Side-chain changes in a minibinder against 2-amino-thiazoline-4-carboxylic acid hydrolase

The binder covered a mostly helical surface of 2-amino-thiazoline-4-carboxylic acid hydrolase from Pseudomonadota, where alanines and larger nonpolar side chains lay among charged ones. All structures and binding effects were computed, and none was measured experimentally.

Target sequence: MVKRLGEDEAQSILDAAIRQAAIAEGANLASQAPNGETSMKSFIDHFELWTRGGALEVEVHQATDERFEFDVTRCRYSETYQEMGLGHIGQLLSCNRDECFCEGYDPKIKLERKQTIMAGDARCTFRYRYETENN

Starting binder, 81 residues: NNYSEELRRVIRKAAAELVQEVREFVRSPKPDKETKRRILERFARLLDSLSTGYFHPYPDDGEIRFFAEVVKELLEIIAKR

Binder helix 2 lay against target L14, A17, I18 and A21. Helix 3 ran from target R76, across Y81, M84 and L93, to A10 and E7. Each step modified the best design so far, called the reference.

Step 1. T52->M, F67->Y and A68->I were made together. Binder T52 had no stable contact, F67 touched target L93, and A68 sat against target Y81 and M84. Predicted binding of the mutant was diminished, and it was set aside. No reliable placement emerged. Isoleucine may have crowded the alanine's site, but its effect was not isolated.

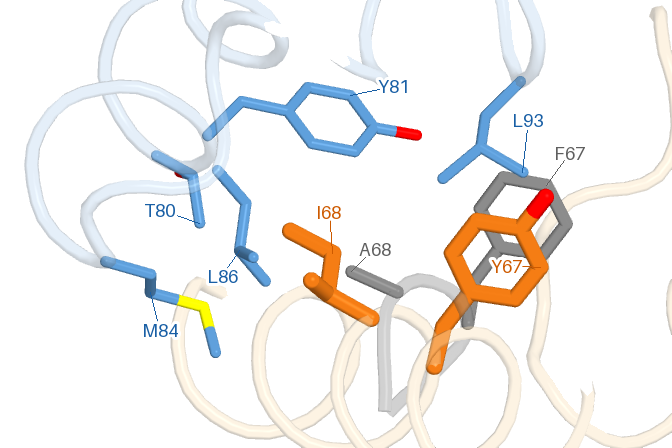
A68->I and F67->Y near target Y81, M84 and L93, with old side chains gray, new ones orange and target residues blue. Throughout, dashed lines are the polar contacts of just the one model drawn; only those that persist from model to model count as bonds in the text.

Step 2. A68->T and L75->Y replaced the same alanine and a leucine lying on target A10, Q11, L14 and I89. Predicted binding held steady versus the reference, which was retained. Y75 hydrogen-bonded to target E7 and H88, and T68 added target T80, but the binder shifted and lost some packing on target Y77, Y81 and L93. Gains and losses may have cancelled.

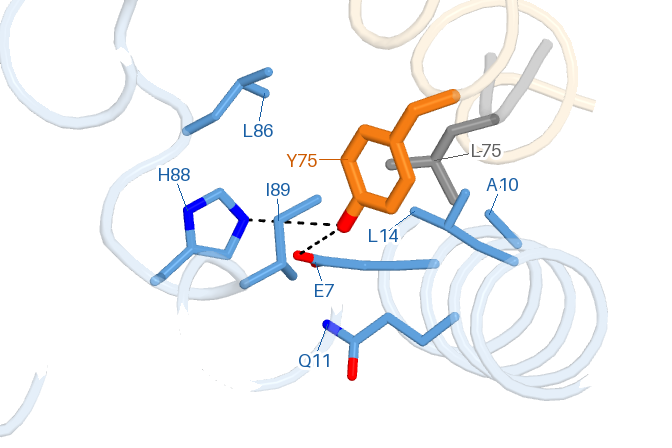
L75->Y among target E7, A10, Q11, H88 and I89.

Step 3. K36->R, L40->I and I78->L were combined. Binder K36 had no lasting partner, L40 touched target A17, and I78 touched target A10. The variant was kept as the reference, being predicted to bind better. R36 formed a salt bridge with target E9 and a hydrogen bond to S12, and all three new side chains reached target I13. Fuller coverage of this helix probably helped, although no single change could be credited.

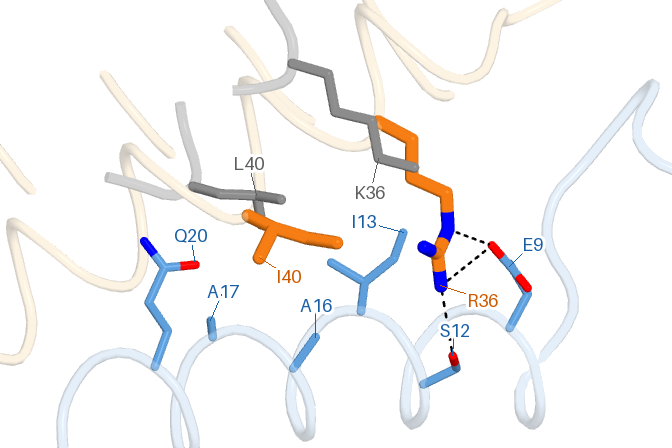
L40->I and K36->R beside target E9, S12, I13, A16 and A17.

Step 4. I40->M, V71->Y and R81->D altered residues that touched, respectively, target I13, A16 and A17; L14 and L93; and R4. The mutant's predicted binding was greatly diminished, and the reference stood. The complex was too uncertain to assign contacts. Longer or bulkier side chains may have fitted poorly at the two nonpolar sites.

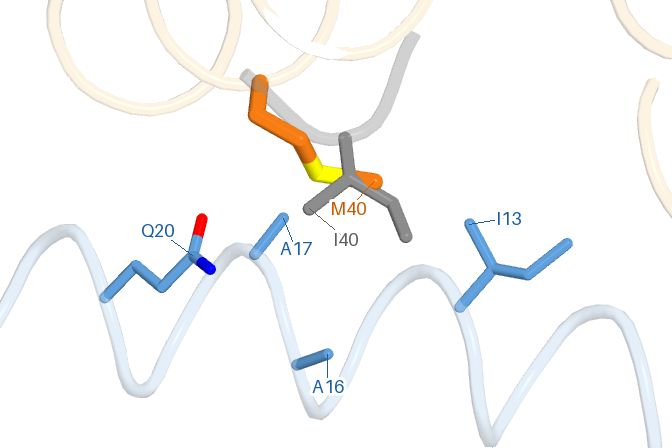
I40->M facing target I13, A16, A17 and Q20.

Step 5. R36->I and D61->S replaced the salt-bridge partners of target E9 and R76. Computed binding deteriorated sharply versus the reference, and both changes were discarded. The binder could not be placed with confidence, plausibly because neither new side chain could supply the missing charge pair.

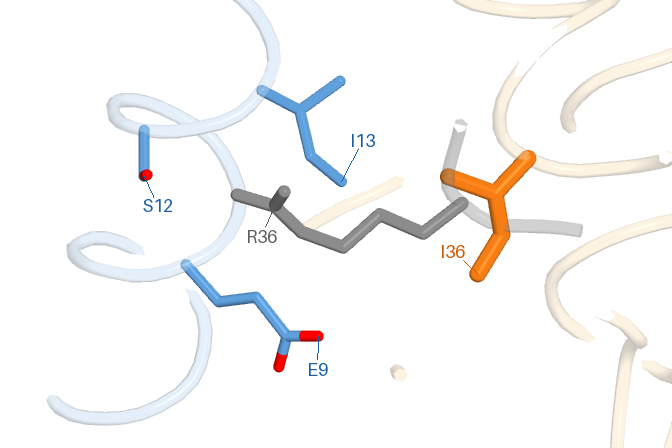
R36->I beside target E9, S12 and I13.

Step 6. F67->Y alone changed the ring resting on target L93. This variant was predicted to bind better and became the reference. Tyrosine kept the packing and hydrogen-bonded to the L93 backbone, while binder Y58 gained a hydrogen bond to target R52. The hydroxyl probably added a polar anchor without sacrificing the ring's fit, suggesting that the loss in step 1 involved the accompanying changes.

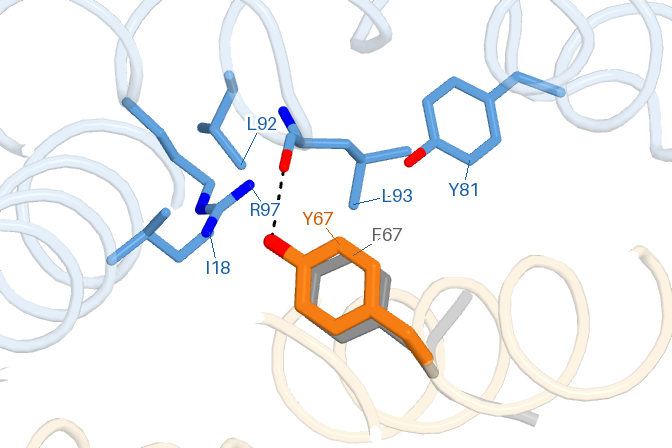
F67->Y near target I18, Y81, L93 and R97.

Step 7. A68->T, now alone, enlarged the residue against target Y81 and M84. Modelled binding of the mutant was diminished, so alanine stayed. Threonine touched the same pair, but binder I64 lost target Y81 and binder Y67 lost its packing against L93, amid other rearrangements. A branched side chain here seemed to disturb its neighbours, consistent with step 1 and with a possible hidden cost in step 2.

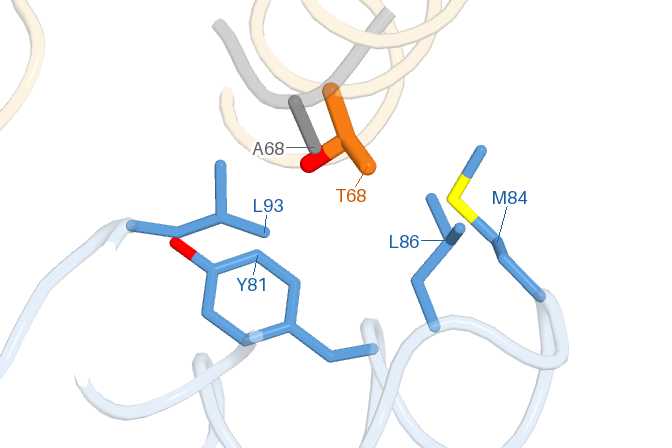
A68->T among target Y81, M84, L86 and L93.

Step 8. R36->K was paired with S51->I. The arginine engaged target E9, S12 and I13, whereas the serine had no consistent contact. Predicted binding deteriorated versus the reference, and neither change was kept. Lysine preserved the salt bridge and packing but not the hydrogen bond to S12, and I51 met target E25. Losing arginine's more versatile hydrogen-bonding group was a plausible, though unisolated, cause.

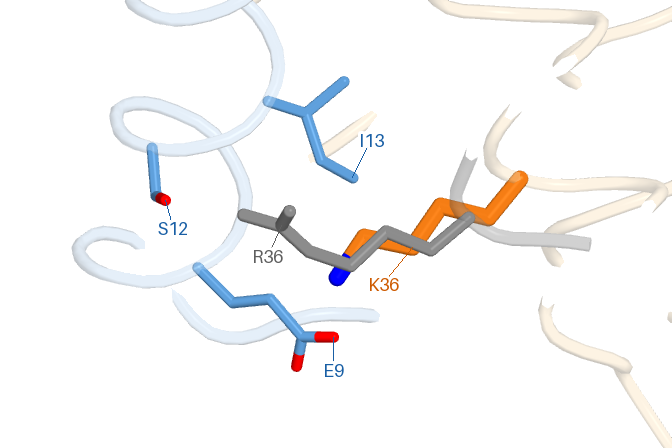
R36->K beside target E9, S12 and I13.

Step 9. D48->S and L74->I replaced an aspartate that grazed target A21 and a leucine on target L14. The variant was carried forward, with better predicted binding. S48 only brushed target A21 and E25, and I74 made no stable contact, while binder V71 picked up target L14 and binder Y54 reached target W50. D48 had lain near target E25 in the starting design, so relief of charge repulsion may have contributed.

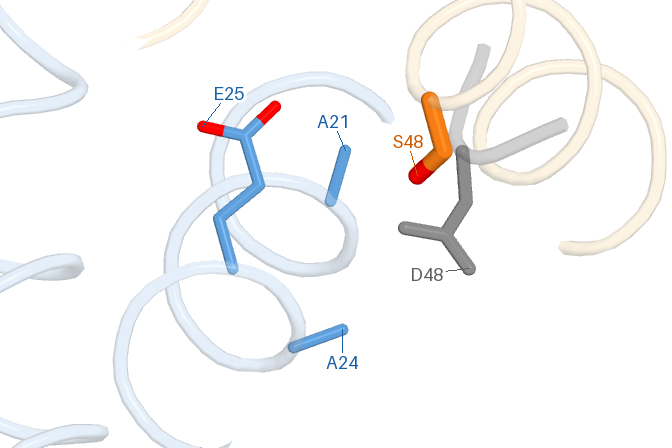
D48->S near target A21, A24 and E25.

Step 10. R36->Q and F43->Y changed the arginine on target E9, S12 and I13 and a ring on target L14 and A17. Predicted binding of the mutant was strongly diminished, and it was rejected. Q36 held none of the arginine's contacts, and Y43 retained only A17. The lost charge, a hydroxyl at a nonpolar site, or both could have been responsible.

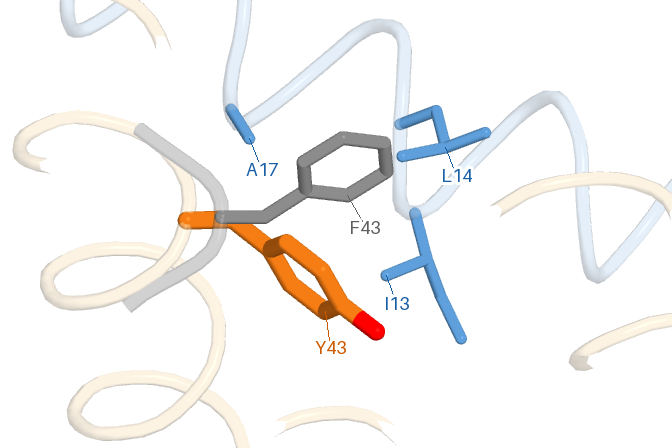
F43->Y facing target I13, L14 and A17.

Step 11. L75->Y was made alone, where leucine touched target A10, Q11 and L14. Computed binding improved over the reference, and the change was adopted. Tyrosine kept those contacts, added target I89 and hydrogen-bonded to target E7 and Q11. It apparently suited a nonpolar patch with a polar rim, a benefit that A68->T may have masked in step 2.

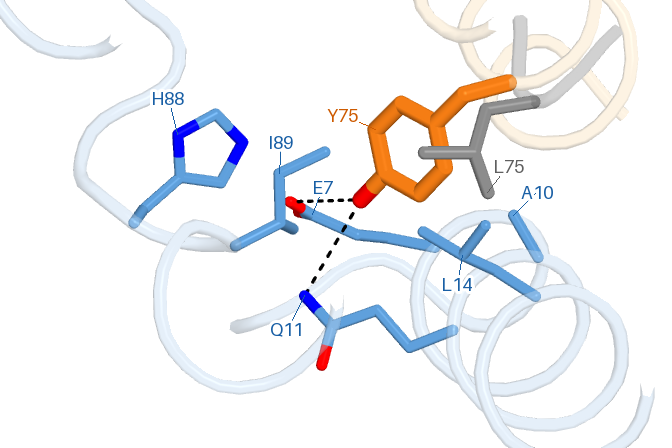
L75->Y among target E7, A10, Q11, L14 and I89.

Step 12. S51->I and H56->Y replaced a serine in slight contact with target E25 and a loop histidine with no regular partner. The variant showed no clear gain or loss in predicted binding and was not adopted. I51 merely skimmed target E25 and R97, and Y56 stayed unengaged. This tolerance pointed to R36->K as the likelier cost in step 8.

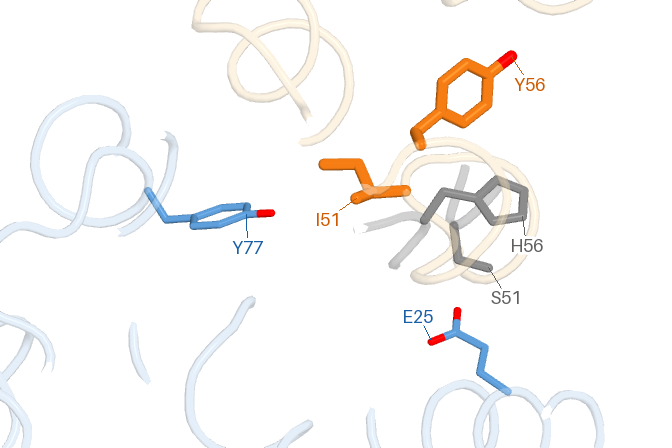
S51->I and H56->Y with target E25 and Y77.

Step 13. A44->G removed a methyl group lying on target A17 and Q20. Predicted binding was preserved in the mutant, and the reference remained. Glycine made only faint contacts, but a backbone hydrogen bond from binder E41 to target Q20 appeared and perhaps compensated.

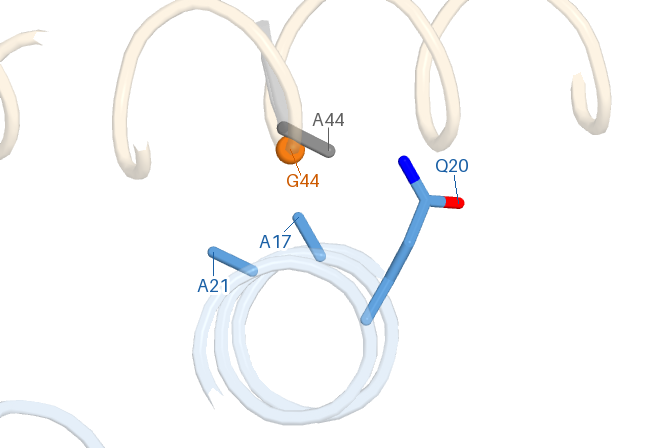
A44->G facing target A17, Q20 and A21.

Step 14. K30->R, F55->L and H56->Y were combined. Of the old residues, only F55 had a steady partner, target E25. Modelled binding held level with the reference, which was retained. L55 lightly touched target E25, W50 and F101, and both changed loop residues remained free, suggesting that these positions contributed little.

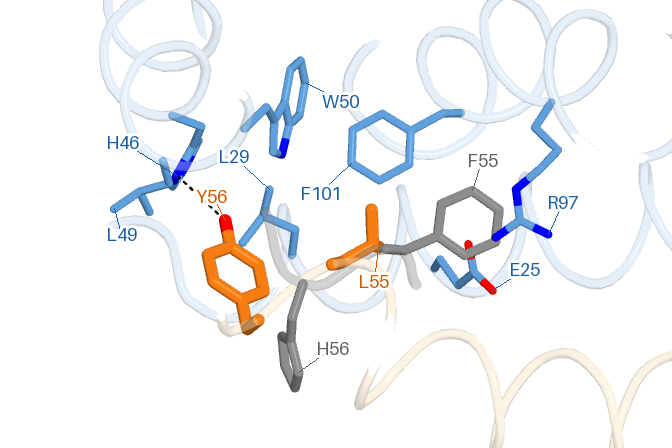
F55->L and H56->Y near target E25, W50 and F101.

Step 15. F55->L and Y58->F changed the ring on target E25 and a tyrosine that grazed target L49 and G53. The variant brought neither predicted gain nor loss and was left behind. L55 settled against target W50 and F101, and F58 against target R52 and G53. The contacts did not explain why this added packing gave no benefit.

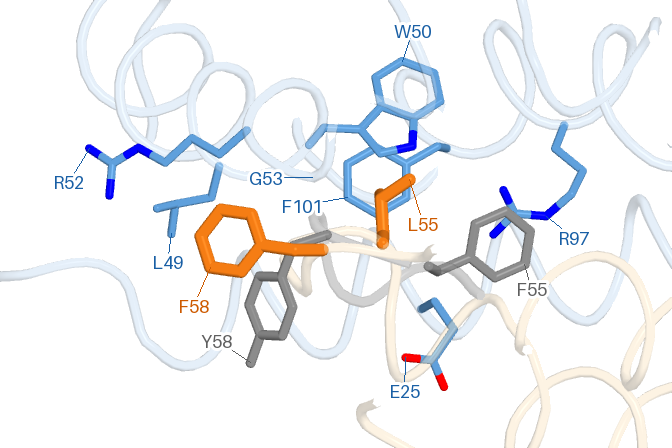
F55->L and Y58->F near target E25, W50, R52, G53 and F101.

Step 16. L47->F, F55->G and Y75->H were made together. Binder L47 lay on target A17, I18 and A21, F55 touched target E25, and Y75 bridged the target patch around E7, Q11 and L14. The mutant's predicted binding was greatly diminished, and it was dropped. H75 lost both hydrogen bonds and touched only target I89, F47 traded target A21 for L14, and G55 made little contact. Losing the tyrosine probably mattered, although added bulk at 47 and a helix-weakening glycine could have shared the blame.

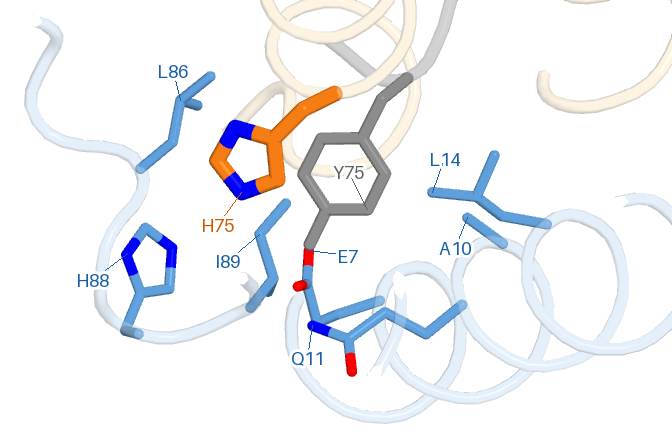
Y75->H among target E7, A10, Q11, L14 and I89.

The best design was that of step 11, carrying K36->R, L40->I, D48->S, F67->Y, L74->I, L75->Y and I78->L. It was predicted to bind far better than the start, with a confidently modelled interface.

Final binder: NNYSEELRRVIRKAAAELVQEVREFVRSPKPDKETRRRIIERFARLLSSLSTGYFHPYPDDGEIRFYAEVVKEIYEILAKR

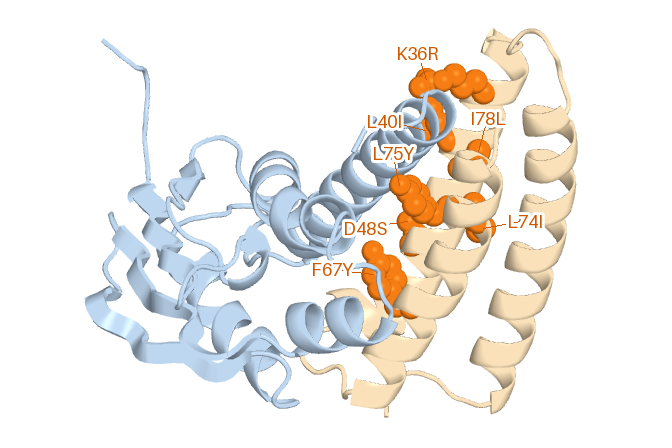
The final complex, with the target pale blue, the binder pale orange and side chains differing from the start as orange spheres.

The predictions favored two binder helices with nonpolar contacts supported by polar anchors. On helix 2, this meant arginine at 36 for target E9 and S12, and nonpolar I40, F43 and L47 along target I13 to A21. On helix 3, it meant tyrosines at 67 and 75, the only improvements isolated as single changes, each combining packing with hydrogen bonding. Small A68 suited target Y81 and M84, and binder I64, V71 and L78 extended the nonpolar face. Binder D61 and R65 paired with target R76 and E83.

The predictions disfavored branching at binder position 68 and, on the less direct evidence of combined changes, replacing R36 or Y75, enlarging residues 40, 43, 47 or 71, and keeping an acid at 48 near target E25. Binder positions 44, 51, 55, 56 and 58 tolerated some changes without predicted gain.